# Reshaping a nanobody's interface with a DUF2442 protein

The starting design was a nanobody that sat against a bacterial DUF2442 domain-containing protein through its third binding loop, CDR3. All structures and outcomes here were computed, not measured.

Target sequence: MPRPIQVKPLENYRIWVKFSDGVEGTIDLSYLVGHGVFALWNDYQEFQKVRIGSSGEIAWSEDIDICPDAIYLKITGQKPEDLFPRLRELSVQHA

Starting nanobody: EVKLVESGGGLVQPGGSLRLSCAASGFISSNTNYAWYRQTPGKQRDLVADITDDGSTKYGDSVKGRFTISRDNTKNTVYLQMNSLKPEDTAVYYCTAKTSSVDPFNIRYRSWGQGTQVTVSS

The two are predicted to dock like this:
């Protein structure tokens, strides 16, 4: 899977992410705001803390992160089976 | 959202035992990891025990050999068996879960319980 190389917070609870293969895009996380642990984001400076963590995760804190693969699939419009075909097919092809 | 409720705390004499329980409710993803932390007044929370989704465990040095973490995935409950208790084990014990949300991005987040007091004194 391509790795995230850059992330930026945008207005309206969106983030922009760029991947090592040149794929980039924006995702909207506003649907989470105010719910449970995401009440932290009511202070917008907390939302702006998003960064790429030491394990390659996209994180706001040790308590909140996103797996980059889910973001990549959303930006590209792919489903898991499109990007990770059966294990045999994944090993013999590059999609 | 995950909600965590601890129980089983109380007053116990040195050398005694307690079993803490933590019931998790809400959406509990299969990759959820649980942990117990403890905190004394004026200090940061310390890891006591950690159990991953595959059952692997990790313990703080001061409790290793005396405490056992376990989980029952059919009940979404995590336990901490505390044996050979010492006055130094006196603290508020917090259950945590780090789980994936149900949203399209599977955001991982840590939830904390309200804590249960354990007091070890004669």
């Amino acid at each position: 899977m391509p790795r995230p190389i850059q992330v930026k917070p945008l207005e309206n609870y969106r983030i922009w992410v760029k991947f090592s293969d040149g794929v980039e895009g924006t995702i909207d996380l506003s649907y989470l705001v105010g719910h449970g642990v995401f009440a932290l984001w009511n202070d917008y400076q907390e939302f702006q803390k998003v960064r790429i963590g030491s394990s390659g995760e996209i994180a706001w804190s040790e308590d909140i992160d996103i797996c980059p693969d889910a973001i990549y699939l959303k930006i590209t419009g792919q489903k898991p089976e499109d990007l990770f075909p059966r294990l045999r097919e994944l090993s013999v092809q590059h999609a | 959202e995950v909600k965590l409720v601890e129980s089983g705390g109380g007053l116990v004499q040195p050398g005694g035992s307690l079993r803490l329980s933590c019931a998790a409710s809400g959406f509990i993803s299969s990759n959820t990891n649980y942990a117990w932390y403890r905190q004394t007044p004026g200090k940061q929370r310390d890891l006591v025990a950690d159990i991953t989704d595959d059952g692997s465990t990790k313990y703080g040095d001061s409790v290793k050999g005396r405490f056992t973490i376990s989980r029952d995935n059919t009940k979404n409950t995590v336990y901490l068996q505390m044996n050979s208790l010492k006055p130094e084990d006196t603290a508020v014990y917090y259950c945590t879960a780090k789980t994936s949300s149900v949203d399209p991005f599977n955001i991982r987040y840590r939830s904390w319980g309200q804590g249960t007091q354990v007091t070890v004194s004669s």

Numbering runs sequentially along each chain, without an antibody scheme. Target residues are labelled as such, and all others are the nanobody's.

Phe105, Ile107 and Tyr109 lay on a largely hydrophobic surface, while Asp103 and Pro104 met target Tyr31. Along an acidic stretch, Arg108 and Arg110 paired their backbones with target Asp65 and Asp63, and Lys98 reached target Glu62 and Asp65.

## The acidic stretch and the hydrophobic surface

The first variant put lysine in place of Arg108, glutamine in place of Tyr109 and leucine in place of Arg110. Besides the arginines' backbone bonds, Tyr109 had rested on target Val37, and Arg110 had formed a salt bridge with target Asp63. The combination was predicted to impair binding and could not be placed reliably. Losing an aromatic ring and a complementary charge may have contributed.

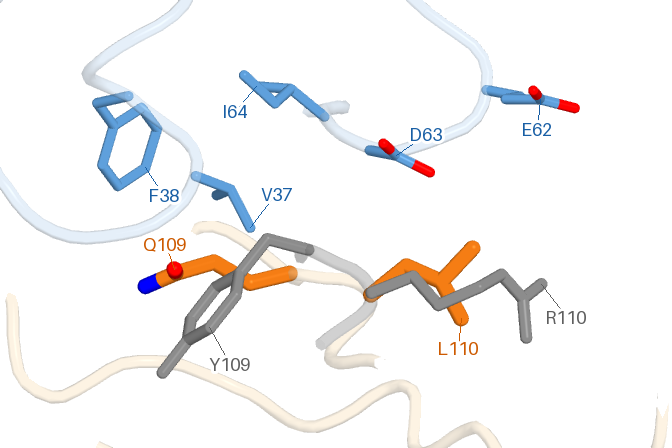
Leucine in place of Arg110 and glutamine in place of Tyr109, with old side chains gray, new ones orange and target residues, including Val37 and Asp63, blue. In every panel, a dashed line is a polar contact in that particular model; the text follows the consensus of the predictions, so the two can differ.

Again from the starting design came valine in place of both Phe105 and Ile107. The phenylalanine had touched target Ile27, Leu29, Tyr31, Ala70, Ile71 and Lys74, and the isoleucine target Leu32, Phe38 and Ile66. This pair was expected to enhance affinity and became the best design so far.

Val105 met target Ile27, Ile66 and Lys74, and its backbone hydrogen-bonded to target Tyr31. Val107 kept the isoleucine's partners. Elsewhere, Arg108 reached target Cys67, Tyr109 reached target Phe38, and Trp112 hydrogen-bonded to target Asp63. Smaller side chains may have let the loop settle closer, though neither replacement can be credited alone.

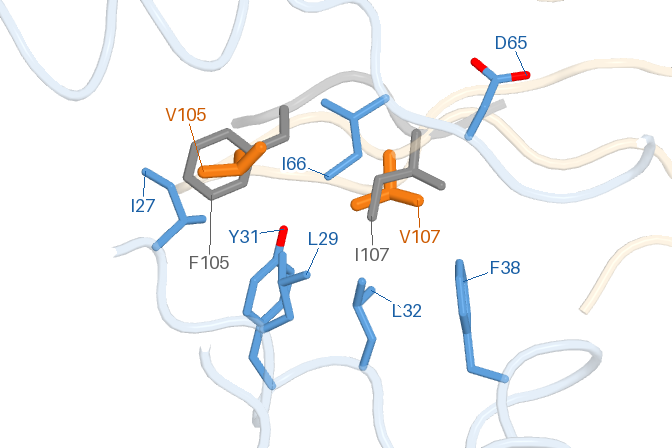
Valine in place of Phe105 and Ile107, beside target Ile27, Tyr31, Leu32, Phe38 and Ile66.

The next variant had valine in place of Asp103, phenylalanine in place of Val107 and tyrosine in place of Arg108. By then Asp103 only grazed target Tyr31, Val107 lay on target Leu32, Phe38 and Ile66, and Arg108 had a salt bridge to target Asp65. The model found it far less likely to bind and gave no dependable arrangement. Crowding by the rings and loss of the charge pair were plausible causes.

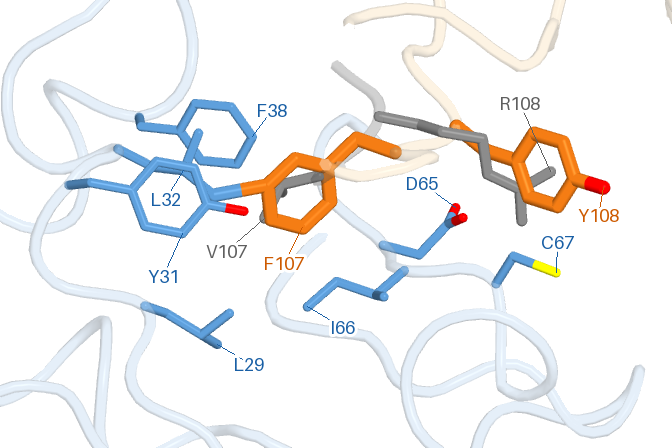
Phenylalanine in place of Val107 and tyrosine in place of Arg108, near target Leu32, Phe38 and Asp65.

Serine in place of Asn33 came with tyrosine in place of Val105 and isoleucine in place of Val107. Asn33, in CDR1, had no stable target contact, while both valines touched target Ile66. The set was expected to reduce affinity. Tyr105 lay on target Ile27, Leu29, Tyr31 and Lys74 but missed target Ile66, and Ile107 kept the valine's partners. Arg108 lost its salt bridge and its contact with target Cys67, and Tyr109 left target Phe38, suggesting that added bulk shifted the loop.

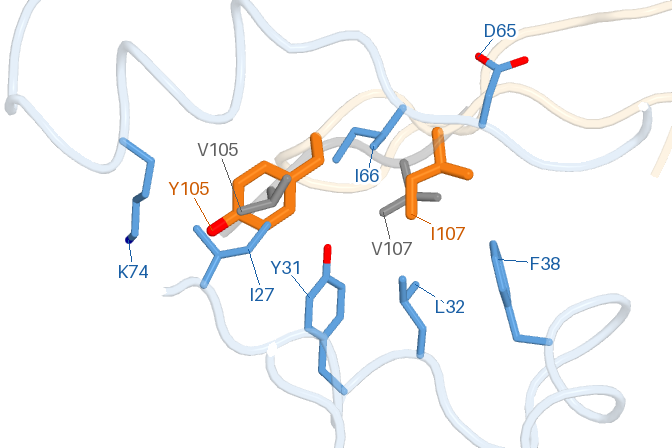
Tyrosine in place of Val105 and isoleucine in place of Val107, among target Ile27, Tyr31, Phe38 and Ile66.

Another variant carried methionine in place of Pro104 and isoleucine in place of both Asn106 and Val107. Pro104 had leaned on target Tyr31, Asn106 had brushed target Tyr31 and Ile66, and Val107 had covered its hydrophobic patch. Binding was predicted to be severely impaired, and no trustworthy complex emerged. Proline restricts the backbone, so its removal may have loosened the loop's turn.

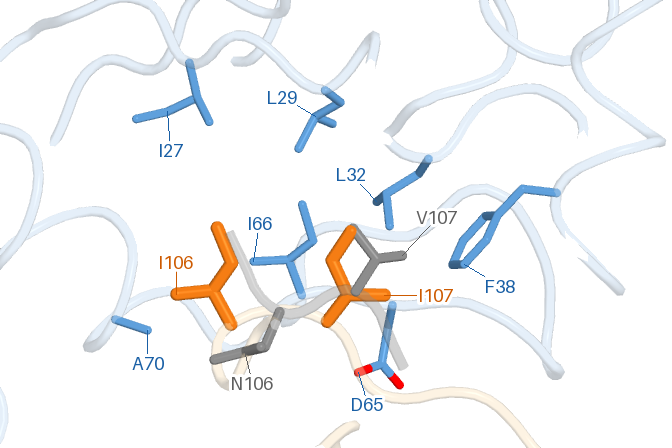
Isoleucine in place of Asn106 and Val107, near target Leu29, Leu32, Phe38 and Ile66.

Leucine in place of Asp103 was then combined with glutamate in place of Val105 and histidine in place of Tyr109. Asp103 had skimmed target Tyr31, Val105 had touched target Ile27, Ile66 and Lys74, and Tyr109 had covered target Val37 and Phe38. A large reduction in affinity was expected. The nanobody's position was uncertain, but burying glutamate against isoleucines would probably be costly, even with a lysine nearby.

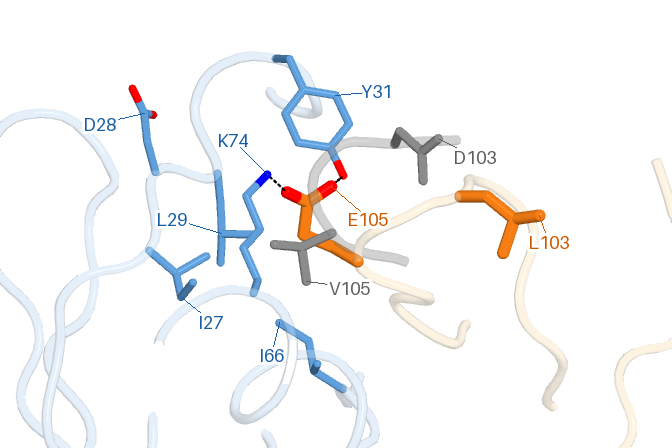
Glutamate in place of Val105 and leucine in place of Asp103, near target Ile27, Tyr31, Ile66 and Lys74.

## The base of CDR3 and the neighbouring loops

The two-valine design next received serine in place of Asp53 and arginine in place of both Lys98 and Ser100. Only Lys98 had held a steady contact, a salt bridge with target Asp65. The variant was predicted to improve binding, and all three replacements were carried forward. Arg98 hydrogen-bonded to the backbone of target Glu62, and Arg110 gained a salt bridge with that same residue. Ser53 and Arg100 made no lasting contact, although the more positive net charge may have suited the acidic stretch.

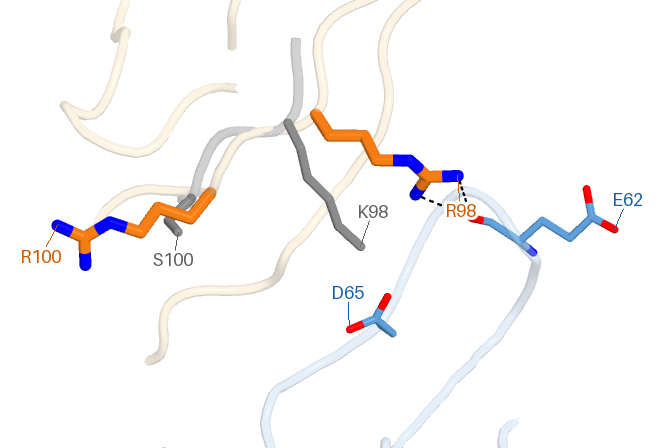
Arginine in place of Lys98 and Ser100, with target Glu62 and Asp65.

Then came serine in place of Asn33, asparagine in place of Lys58 in CDR2, and glycine in place of Asn106. Of the old residues, only Asn106 had touched the target, lightly, at its Tyr31 and Ile66. By the model, this variant was much less likely to bind. None of the new residues held a contact. Pro104 left target Tyr31, and Val105 lost both target Ile27 and its backbone hydrogen bond. The loop apparently shifted, but these losses need not explain the drop.

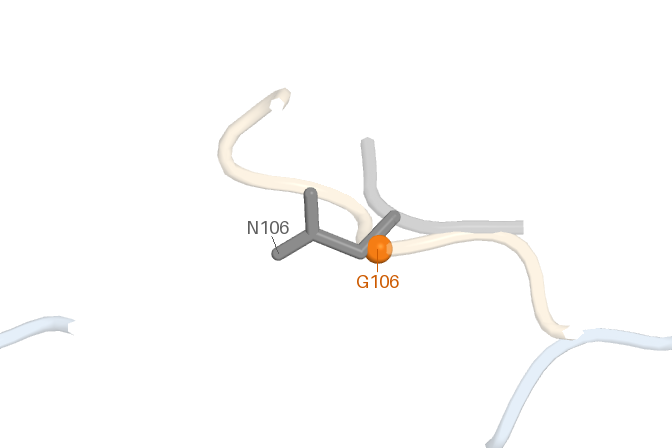
Glycine in place of Asn106, with no target residue close enough to draw.

Serine in place of Asp54 and asparagine in place of Lys58, both at positions without stable contacts, accompanied tyrosine in place of Val105, which had touched target Ile27, Ile66 and Lys74. Together they were expected to reduce affinity. Tyr105 spread over target Ile27, Leu29, Tyr31, Ile71 and Lys74, again without target Ile66 or the backbone hydrogen bond. Broader coverage seemed to count for less than the valine's fit.

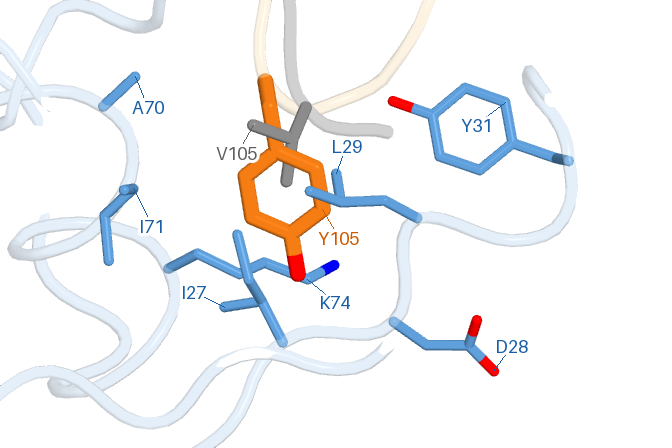
Tyrosine in place of Val105, among target Ile27, Leu29, Tyr31, Ile71 and Lys74.

## Around target Tyr31 and Phe38

One variant put aspartate in place of Ser101, asparagine in place of Pro104 and tyrosine in place of Arg108. Ser101 had grazed target Tyr31, Leu32 and Phe38, Pro104 had rested on target Tyr31, and Arg108 had engaged target Asp65 and Cys67. The changes were predicted to impair binding greatly, leaving no reliable placement. A negative charge beside hydrophobic residues may have compounded the loss of the proline and the salt bridge.

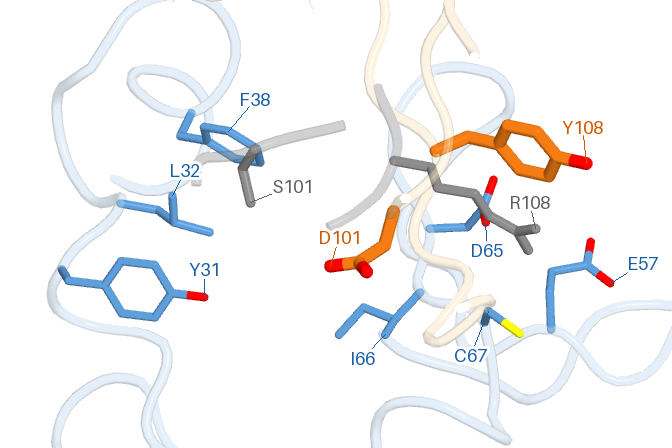
Tyrosine in place of Arg108 and aspartate in place of Ser101, laid onto the earlier design's pose near target Leu32, Phe38 and Asp65.

Histidine in place of Asp103 was paired with phenylalanine in place of Tyr109. The aspartate had brushed target Tyr31, and the tyrosine had lain on target Val37 and Phe38. The model judged this variant less likely to bind. Both new residues kept those contacts, while Val105 lost target Ile66. The contacts did not reveal which replacement was responsible.

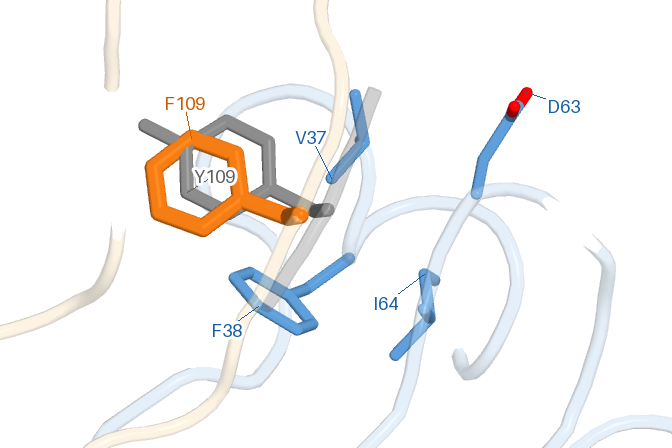
Phenylalanine in place of Tyr109, beside target Val37 and Phe38.

Next were glycine in place of Ser101, methionine in place of Arg108 and histidine in place of Tyr109. Ser101 had skirted the hydrophobic surface, Arg108 had paired with target Asp65, and Tyr109 had covered target Val37 and Phe38. Affinity was expected to fall sharply, and the binding geometry was unresolved. Methionine offers much of arginine's length without its charge, so the missing salt bridge was one possible cause.

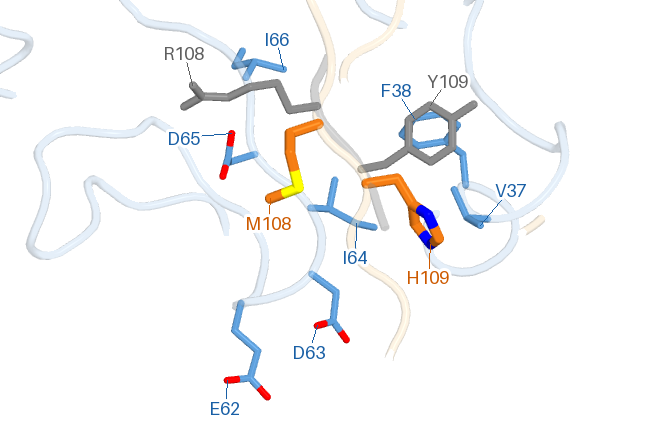
Methionine in place of Arg108 and histidine in place of Tyr109, near target Val37, Phe38 and Asp65.

Tyrosine in place of Arg98 came with leucine in place of Val105. Arg98 had bonded to the backbone of target Glu62, and Val105 had nestled against target Ile27, Ile66 and Lys74. This variant was far less likely to bind, by the model, which could not settle on a position for it. Lost positive charge, extra bulk at position 105, or both may have been responsible.

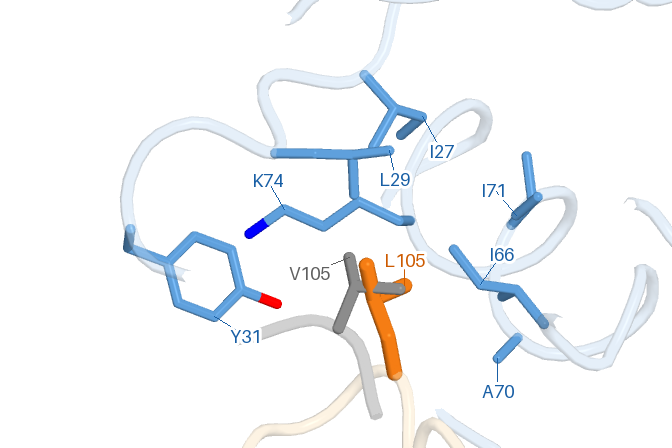
Leucine in place of Val105, near target Ile27, Tyr31, Ile66 and Lys74.

Threonine in place of Ser101 was combined with alanine in place of Val102 and glycine in place of Asn106. All three old residues had lightly touched target Tyr31; Ser101 also grazed target Leu32 and Phe38, and Asn106 target Ile66. The variant was expected to enhance affinity and became the best design so far.

Thr101 packed against target Leu32 and Phe38, plausibly through its added methyl group. Ala102 and Gly106 held no steady contacts, but Asp103 now lay against target Tyr31 and hydrogen-bonded to it. Pro104 and Val105 lost the same contacts as in the earlier Gly106 variant. The opposite outcomes suggested that the accompanying replacements decided whether that shift was tolerated.

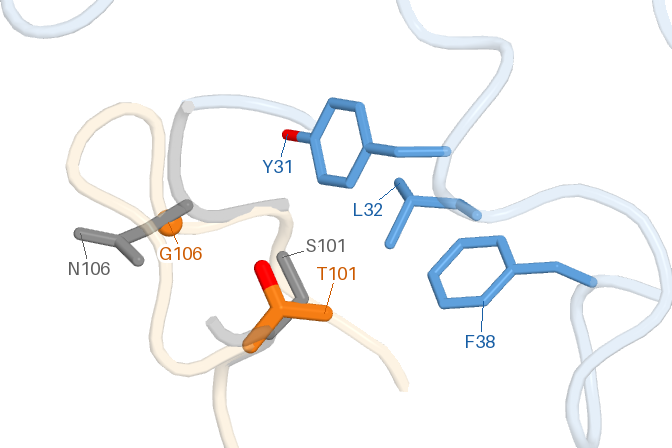
Threonine in place of Ser101 and glycine in place of Asn106, with target Tyr31, Leu32 and Phe38.

That design then received aspartate in place of Asn31, serine in place of Asp54 and isoleucine in place of Val107. Only Val107 had made stable contacts, with target Leu32, Phe38 and Ile66. The set was predicted to impair binding. Ile107 kept the same partners and the other two gained none, so the contacts left the result unexplained.

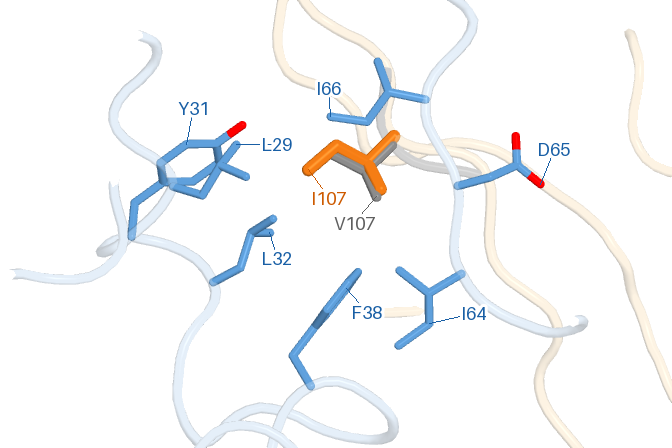
Isoleucine in place of Val107, against target Leu32, Phe38 and Ile66.

Valine in place of Thr101 was tried with asparagine in place of Arg108 and glutamate in place of Tyr109. Thr101 and Tyr109 had shared target Phe38, while Arg108 had held target Asp65 and Cys67. A steep reduction in affinity was expected, and no convincing complex was found. Removing a positive charge and adding a negative one beside the acidic stretch probably worked against it.

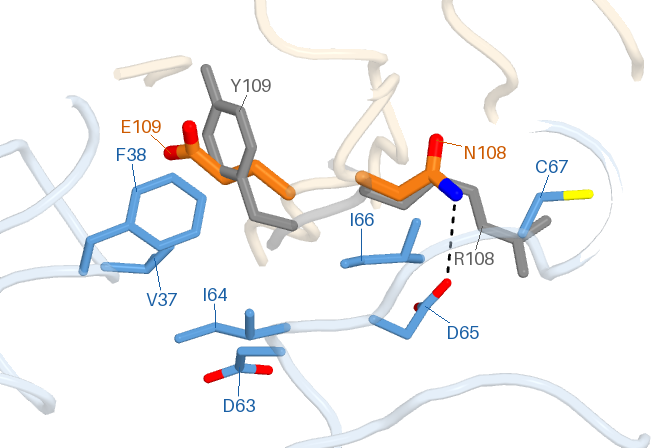
Asparagine in place of Arg108 and glutamate in place of Tyr109, near target Val37, Phe38, Asp63 and Asp65.

## The whole interface

The best design overall carried Ser53, Arg98, Arg100, Thr101, Ala102, Val105, Gly106 and Val107. By the model, it was far more likely to bind than the start. Its confidently predicted interface ran through CDR3, with Glu1 of the framework also touching target Gly36.

Final nanobody: EVKLVESGGGLVQPGGSLRLSCAASGFISSNTNYAWYRQTPGKQRDLVADITSDGSTKYGDSVKGRFTISRDNTKNTVYLQMNSLKPEDTAVYYCTARTRTADPVGVRYRSWGQGTQVTVSS

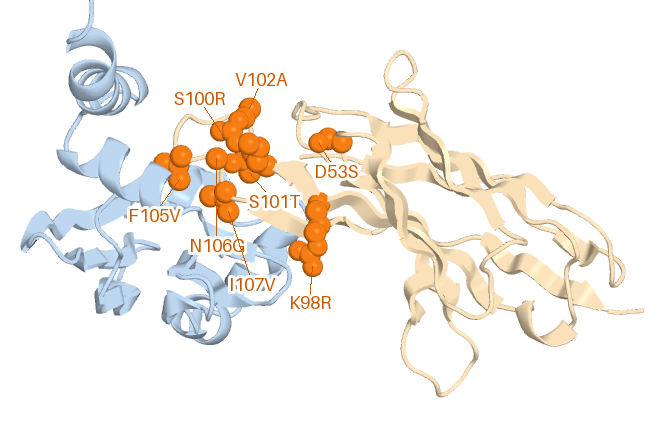
The final complex, with the target pale blue, the nanobody pale orange and side chains that differ from the start as orange spheres.

On the hydrophobic surface, the predictions favored compact, branched side chains: Val105 on target Ile66, Val107 on target Leu32, Phe38 and Ile66, and Thr101 on target Leu32 and Phe38. They also favored keeping Tyr109 over target Val37 and Phe38, and Asp103 as a hydrogen-bond partner for target Tyr31. Along the acidic stretch they favored arginines, with Arg98 bonding to the backbone of target Glu62, and Arg108 and Arg110 joining backbone pairing to salt bridges at target Asp65 and Asp63.

Because replacements came in groups, each single-position preference remains an inference. With that caution, the predictions favored avoiding side chains larger than valine at positions 105 and 107, acidic residues at 101, 105 and 109, and any loss of positive charge at 98, 108 or 110.